The target was acylphosphatase from Evansella: MVRYKGVVEGRVQGVGFRYFTKQLALEAELTGWVKNTPEGTVEFEVQGNRSAVRSFMRKIQQAKYPAKVTNLSLKNIHPLNNETKFKIIYT

The starting binder was a nanobody, numbered sequentially along its chain like the target: QVQLVESGGGSVQPGESLRLSCQASGRPPIHQGWAWYRQAPGKQRELVARIWDMRMVIYGDSAWGRFTISRDNTRNTVYLQMTSLNVEDTAVYYCNGTKPVNWAQRNFMYYWGRGTQVTVSS

Folding the sequences together gives this model.
Amino acid sequence: MVRYKGVVEGRVQGVGFRYFTKQLALEAELTGWVKNTPEGTVEFEVQGNRSAVRSFMRKIQQAKYPAKVTNLSLKNIHPLNNETKFKIIYT
Amino acid sequence: QVQLVESGGGSVQPGESLRLSCQASGRPPIHQGWAWYRQAPGKQRELVARIWDMRMVIYGDSAWGRFTISRDNTRNTVYLQMTSLNVEDTAVYYCNGTKPVNWAQRNFMYYWGRGTQVTVSS
Repeated sequence: MVRYKGVVEGRVQGVGFRYFTKQLALEAELTGWVKNTPEGTVEFEVQGNRSAVRSFMRKIQQAKYPAKVTNLSLKNIHPLNNETKFKIIYT
Repeated sequence: QVQLVESGGGSVQPGESLRLSCQASGRPPIHQGWAWYRQAPGKQRELVARIWDMRMVIYGDSAWGRFTISRDNTRNTVYLQMTSLNVEDTAVYYCNGTKPVNWAQRNFMYYWGRGTQVTVSS
């Protein structure tokens, strides 16, 4: 069980990227959240099996037009207990 | 035989910035990835940042939000841009390069530089 915080840079807001991210997480049985930031990036936390999380991080860089990921920054963080969903956070 | 040479270290005041560079010489070139580590007096060496051949980067706790790692494959060079430096960033910074020895078994050769001193003091 591993958890990562990530920040995604590129053309990633207003292009369906958060739904793409959620779909990838659900397919891999991962939990966490994804949100747009005021800075124009997308921030997420993702948790689950080490291999599944690694695959998720590779796949989000492959988002298709009109989305384009130019950078993915990651930090390992402490896992949460009893997280069961992957949510889009609207602010 | 690969040699890594760090540069860009020095003394600065809190809040200032430095850019470290590390260039590999010799053959074969670094292909797999690069990292920066640091070691302060009396402490264990810790990861500062790691970068692979794509733009996927992992930062250590101390670097998150302040430091940026980047690479230039044409110059076989890795960089560390450090901003908002504080006294706790005082350490010897080491460049690390990774080359596969046997990719089927995920066996890698690690190359280390001699380090460059960064000192942050008021």

Nothing was measured in a lab: every structure and every effect described here was a computer prediction.

## Design 1: positions 58 and 59

With threonine in place of Ile58 and arginine in place of Tyr59, both in CDR2, the binder was predicted to grip the target far worse. Ile58 had rested against the target's Leu74, and Tyr59 had made a backbone hydrogen bond with that same strand residue. The model could not place the new design reliably. Polar side chains may have suited this hydrophobic spot poorly, though neither change was tested alone.

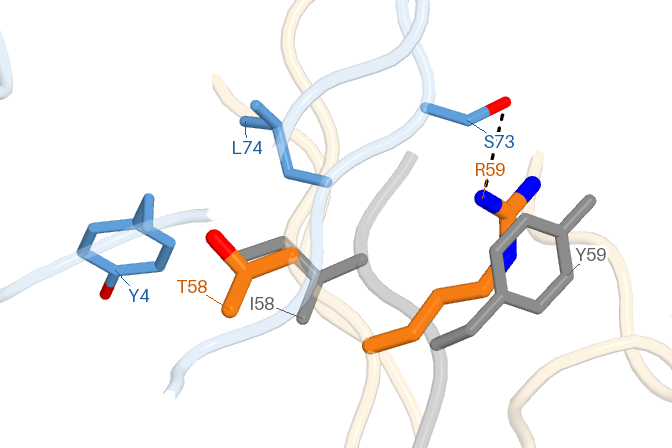
Thr58 and Arg59 near the target's Tyr4, Ser73 and Leu74, with old side chains gray, new ones orange and target residues blue. In every panel, a dashed line is a polar contact in that particular model; only those that persist from model to model count as bonds in the text.

## Design 2: positions 57, 58 and 59

Once isoleucine in place of Val57 and leucine in place of both Ile58 and Tyr59 were introduced, the modelled interaction weakened. Positions 57 and 59 kept their backbone hydrogen bonds to the target's Leu72–Leu74 strand, and Leu58 reached beyond Leu74 to the target's Tyr4 and Lys75. These contacts did not explain the loss. The starting binder remained the best design so far.

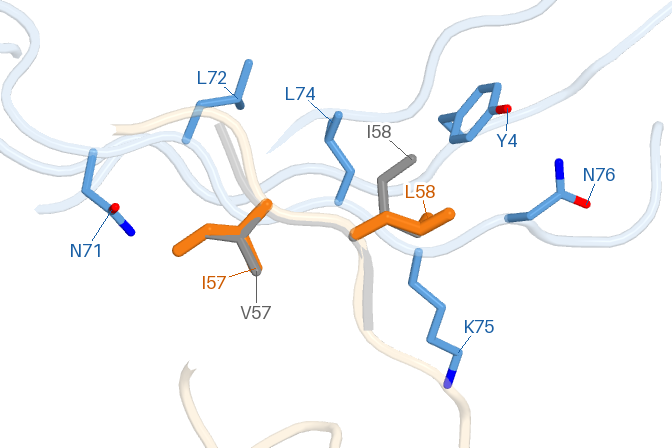
Ile57 and Leu58 beside the target's Tyr4, Leu72, Leu74 and Lys75.

## Design 3: positions 57 and 103

As a result of lysine in place of Val57 and leucine in place of Trp103, predicted affinity increased greatly. Lys57 preserved the backbone pairing and added a hydrogen bond to the target's Asn71, which valine's hydrocarbon side chain could not make. Position 103, in CDR3, had no lasting contact before or after. Elsewhere, the binder's Arg55 gained a hydrogen bond to the backbone of the target's Val69, while the binder's Asp61 lost its salt bridge to Lys75.

Lysine offered the more visible explanation, but the changes were not separated. Both were carried forward.

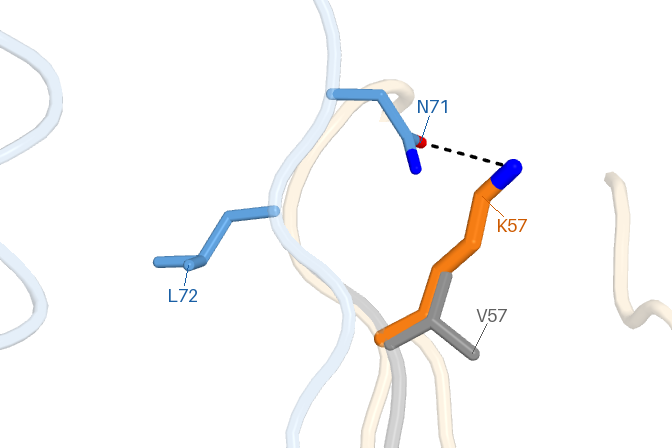
Lysine in place of Val57, beside the target's Asn71 and Leu72.

## Design 4: positions 53, 57 and 58

From what the model said, histidine in place of Asp53, tryptophan in place of Lys57 and asparagine in place of Ile58 likely diminished binding severely. No dependable complex emerged. Asp53 had only grazed the target's Gln61, so the likelier causes were the loss of lysine's bond to Asn71 and a polar amide replacing the hydrophobic contact with Leu74.

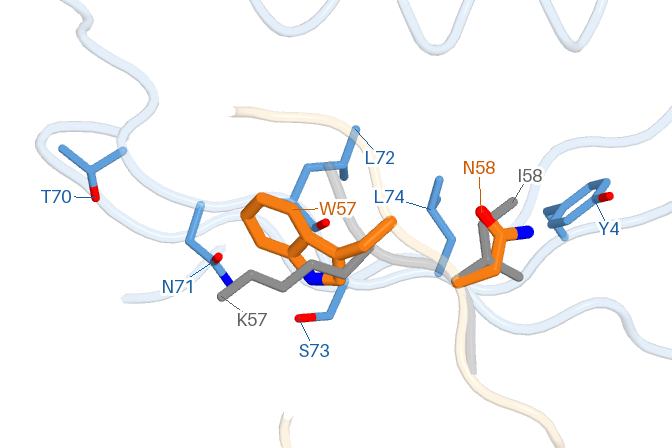
Trp57 and Asn58 laid onto the earlier design's pose, near the target's Tyr4 and Asn71 through Leu74.

## Design 5: position 58

With leucine in place of Ile58 as the only change, the binder was predicted to grip better. Isoleucine had touched the target's Leu74, whereas leucine touched Tyr4 as well. Leucine branches one carbon farther from the backbone, which probably helped it span the two residues. This became the best design so far. Design 2 had contained the same leucine, a reminder that a losing combination can hide a useful change.

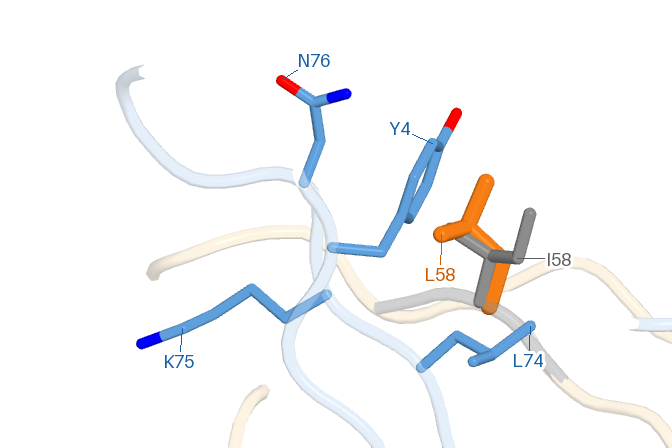
Leucine in place of Ile58, near the target's Tyr4 and Leu74.

## Design 6: position 104

Once glycine in place of Ala104 was introduced, the modelled interaction persisted essentially unaltered. Neither residue at this CDR3 position made steady contact with the target, so removing a methyl group apparently mattered little, although the binder's Met56 lost touch with the target's Met57. The change was not kept.

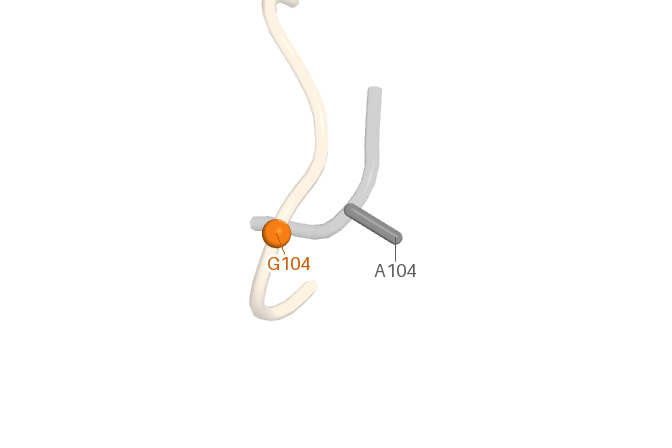
Glycine in place of Ala104, with no target residue close enough to be drawn.

## Design 7: positions 54, 56 and 101

With asparagine in place of Met54, isoleucine in place of Met56 and proline in place of Val101, predicted affinity held. Ile56 covered the same target residues as methionine: Met57 and Gln61 on a helix, and Leu72 and Leu74 on the strand. Pro101, like valine, stayed clear of the target.

The backbone of Asn54 gained a hydrogen bond to the target's Gln61, while the binder's Arg55 lost its hold on Val69, Thr70 and Leu72. Gains and losses may have cancelled, and design 5 remained the best design so far.

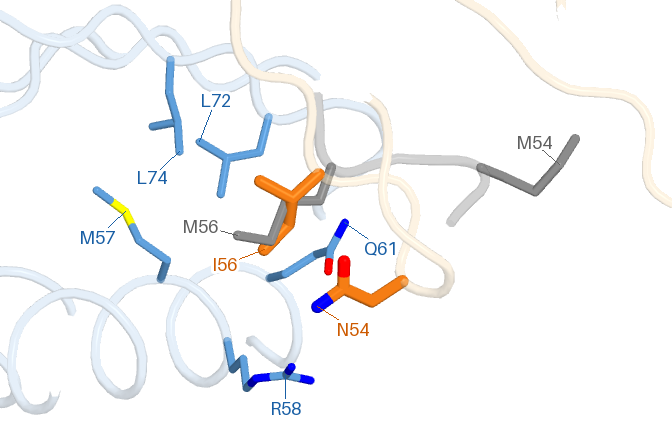
Asn54 and Ile56 near the target's Met57, Gln61, Leu72 and Leu74.

## Design 8: positions 56, 57 and 58

According to the model, tryptophan in place of Met56, asparagine in place of Lys57 and methionine in place of Leu58 likely diminished binding greatly. Bulky Trp56 lost methionine's contact with the target's Leu72. Yet Asn57 bonded to the target's Ser73 as well as Asn71, and Met58 still met Tyr4 and Leu74. The contacts accounted poorly for so large a drop, and the added hydrogen bond did not rescue the design.

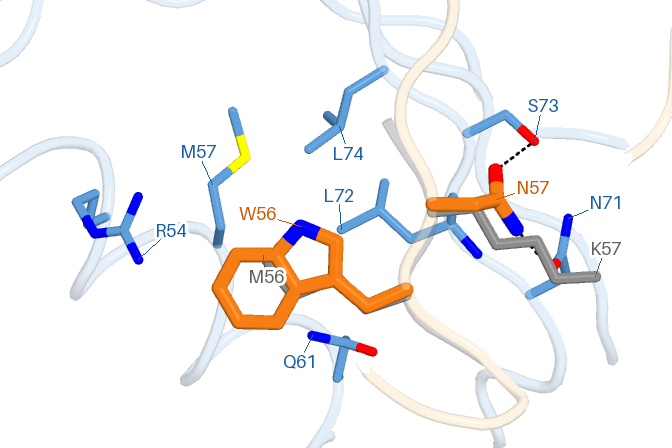
Trp56 and Asn57 near the target's Met57, Gln61 and Asn71 through Leu74.

## Design 9: position 57

With arginine in place of Lys57, the binder was predicted to grip worse. Arginine kept the positive charge, the hydrogen bond to the target's Asn71 and the backbone pairing, but the binder's Met56 slipped away from the target's Met57. That contact had also disappeared harmlessly in design 6, so it was a weak explanation. Perhaps the broad guanidinium group fitted less well than lysine's compact amine. Lysine stayed.

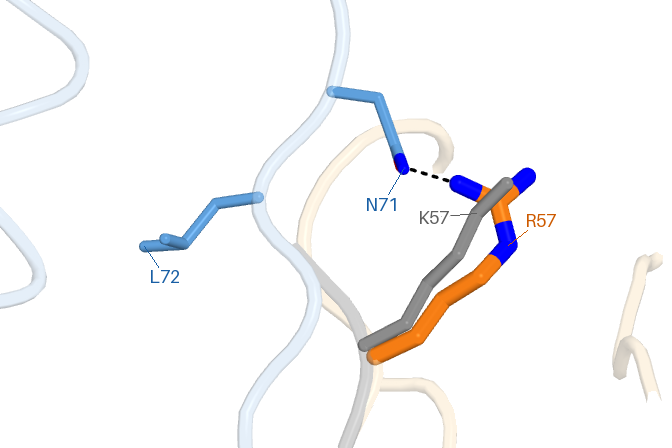
Arginine in place of Lys57, beside the target's Asn71 and Leu72.

## Design 10: positions 53, 55 and 56

Once proline in place of Asp53, glycine in place of Arg55 and isoleucine in place of Met56 were introduced, the modelled interaction stayed about the same. Pro53 made no steady contact, and Ile56 again matched methionine's packing. Arg55 had engaged the target's Gln61, Val69, Thr70 and Leu72, whereas glycine only brushed Gln61 and Leu72. The binder's Met54 may have compensated by settling against the target's Arg58 and bonding to Gln61 through its backbone. None of the changes was kept.

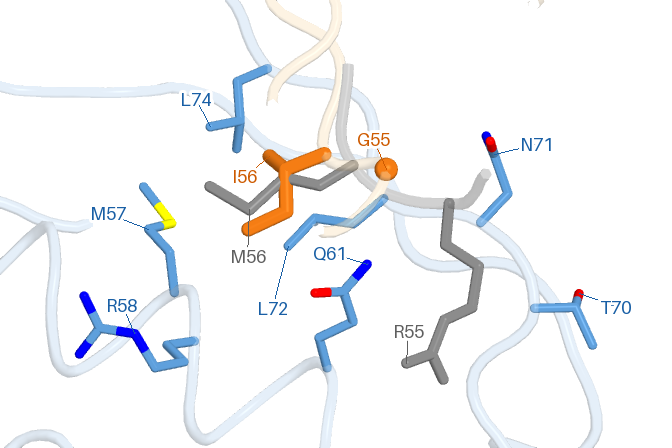
Gly55 and Ile56 near the target's Met57, Arg58, Gln61, Thr70 and Leu72.

## Design 11: positions 53, 55 and 59

As a result of lysine in place of Asp53, valine in place of Arg55 and isoleucine in place of Tyr59, predicted affinity decreased sharply. Lys53 found no partner. Val55 lay against the target's Gln61 and Thr70 but could not reproduce arginine's side-chain hydrogen bonds. Ile59 kept the backbone bond to the target's Leu74 but lost tyrosine's packing on Ser73, and the binder's Leu58 parted from Tyr4. Since design 10 had tolerated replacing Asp53 and Arg55, losing the aromatic ring was a plausible, unproven cause.

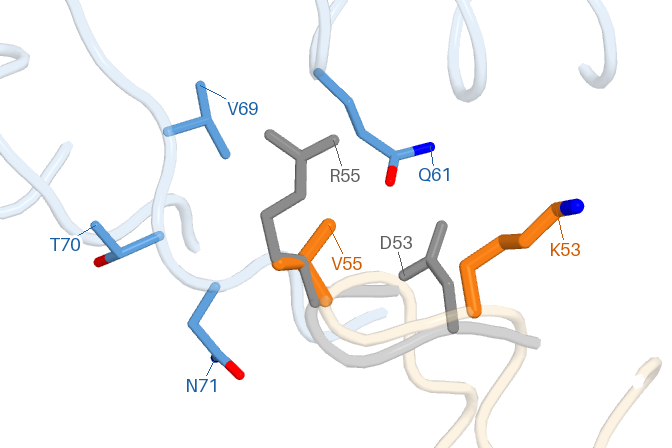
Lys53 and Val55 near the target's Gln61, Val69 and Thr70.

## Design 12: positions 33, 56 and 102

From what the model said, alanine in place of Gly33, isoleucine in place of Met56 and leucine in place of Asn102 likely enhanced binding. Ala33, in CDR1, stayed off the target, and Ile56 retained only the contact with Gln61.

The new contacts came from CDR3. Where asparagine had found no steady partner, Leu102 lay against the target's Arg54 and hydrogen-bonded to it through the backbone. Neighbouring Leu103 now met the target's Tyr4 and Leu74, and its backbone bonded to Arg50. Arginine's hydrocarbon stem can support a leucine, which may have helped seat the loop. No single change could be credited, and all three entered the best design so far.

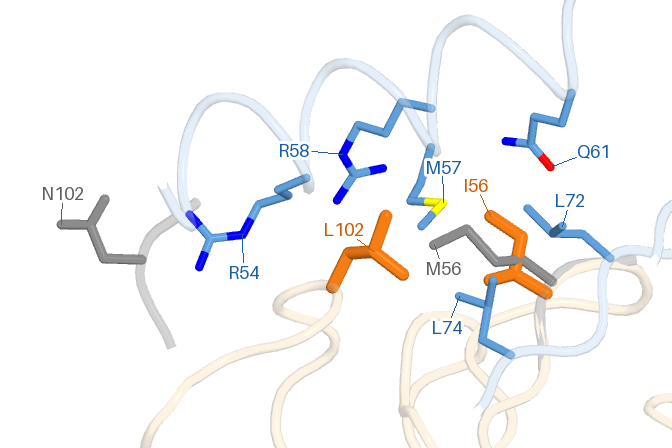
Ile56 and Leu102 near the target's Arg54, Met57, Arg58 and Gln61.

## Design 13: positions 57, 58 and 59

With asparagine in place of Lys57, tyrosine in place of Leu58 and arginine in place of Tyr59, the binder was predicted to grip far worse. The model found no trustworthy arrangement of the two proteins. The original residues had run along the target's strand from Asn71 to Lys75, and replacing all their side chains probably spoiled that fit.

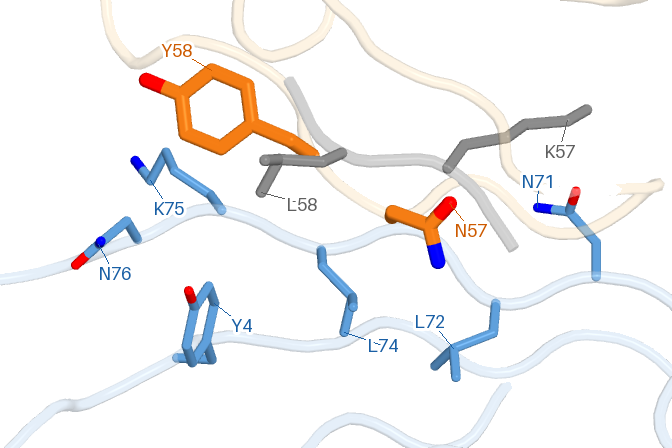
Asn57 and Tyr58 laid onto the earlier design's pose, near the target's Tyr4, Asn71, Leu74 and Lys75.

## Design 14: positions 55 and 107

Once glycine in place of Arg55 and leucine in place of Asn107 were introduced, the modelled interaction weakened. Position 107 made no steady contact either way. Glycine gave up arginine's hold on the target's Val69, Thr70 and Leu72, and the binder's Met54 again bonded to Gln61, as in design 10. This time, however, Leu102 also left the target's Arg54 and Leu103 left Tyr4. That loosening of CDR3 may explain the different outcome. Design 12 remained the best design so far.

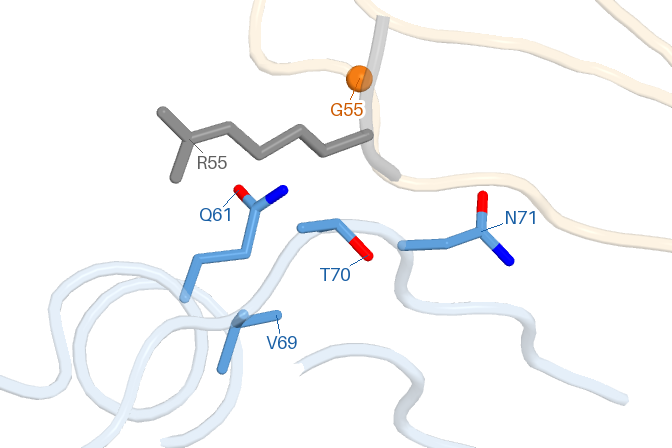
Glycine in place of Arg55, near the target's Gln61, Val69 and Thr70.

## Design 15: positions 59, 101 and 102

As a result of glutamine in place of both Tyr59 and Val101, and tryptophan in place of Leu102, predicted affinity fell steeply. The binder could not be positioned with confidence. Val101 had only skimmed the target's Arg54, but Tyr59 had packed against Ser73 and Leu102 against Arg54. Disturbing the strand and helix contacts together may have been too much.

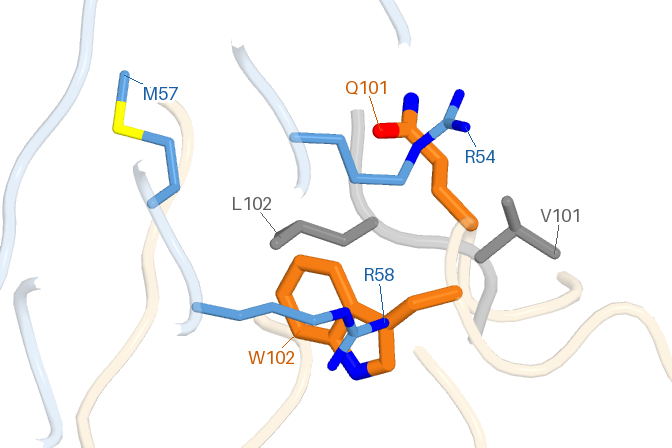
Gln101 and Trp102 laid onto the earlier design's pose, near the target's Arg54, Met57 and Arg58.

## Design 16: positions 58, 101 and 103

The model suggested that phenylalanine in place of Leu58, alanine in place of Val101 and threonine in place of Leu103 likely diminished binding. Phe58 still covered the target's Tyr4 and Leu74, trading Lys75 for Met57, and Ala101 remained marginal. Smaller, polar Thr103 lost all of leucine's contacts, while the binder's Leu102 lost its bond to Arg54 and its Gln105 left Arg50. A less secure CDR3 was a reasonable explanation, though phenylalanine could have contributed.

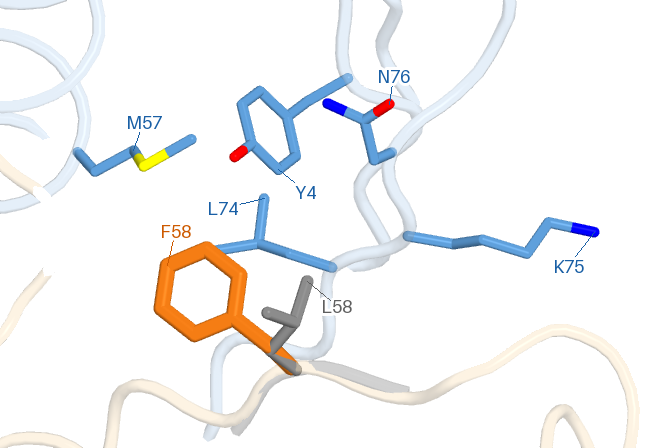
Phenylalanine in place of Leu58, near the target's Tyr4, Met57, Leu74 and Lys75.

## Design 17: position 57

With aspartate in place of Lys57, the binder was predicted to grip far worse, and no reliable complex formed in the model. Lysine had both packed against the target's Asn71 and hydrogen-bonded to it. Aspartate is short, negative and relatively poor at forming strands, so it may have undermined the backbone pairing too. This single change showed how sensitive the position was.

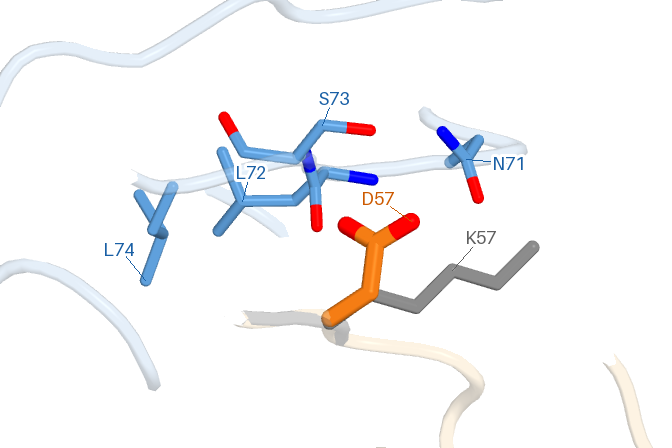
Asp57 laid onto the earlier design's pose, beside the target's Asn71, Leu72, Ser73 and Leu74.

## What the target wanted

Design 12 was the best overall, with a confidently modelled interface and far better predicted binding than the start. It carried Ala33, Ile56, Lys57, Leu58, Leu102 and Leu103.

Its sequence was: QVQLVESGGGSVQPGESLRLSCQASGRPPIHQAWAWYRQAPGKQRELVARIWDMRIKLYGDSAWGRFTISRDNTRNTVYLQMTSLNVEDTAVYYCNGTKPVLLAQRNFMYYWGRGTQVTVSS

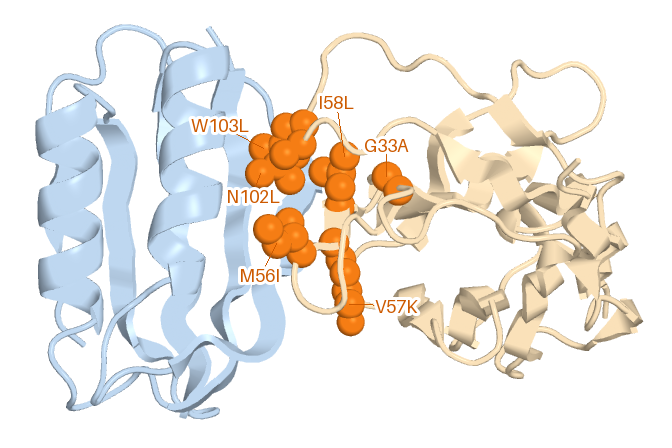
The whole final complex, with the target pale blue, the binder pale orange and side chains that differ from the start as orange spheres.

The predictions favored a CDR2 that paired its backbone with the target's Leu72 and Leu74. On the binder, position 57 did best with lysine reaching Asn71, and position 58 with leucine spanning Tyr4 and Leu74. Tyr59, against Ser73, was worth keeping: every design that replaced it fared worse, though always alongside other changes. Framework Trp64, never varied, covered the target's Lys5, Val7 and Ser73 through Lys75.

Position 56 accepted methionine or isoleucine, and Arg55 was dispensable in one setting but apparently useful in another. In CDR3, the predictions favored leucine at 102 against the target's Arg54, and leucine at 103 on the Tyr4–Leu74 patch.

They argued against aspartate or arginine at 57 and, less directly, against polar or aromatic residues at 58, tryptophan at 56, 57 or 102, and changes that drew CDR3 away from the target's helix.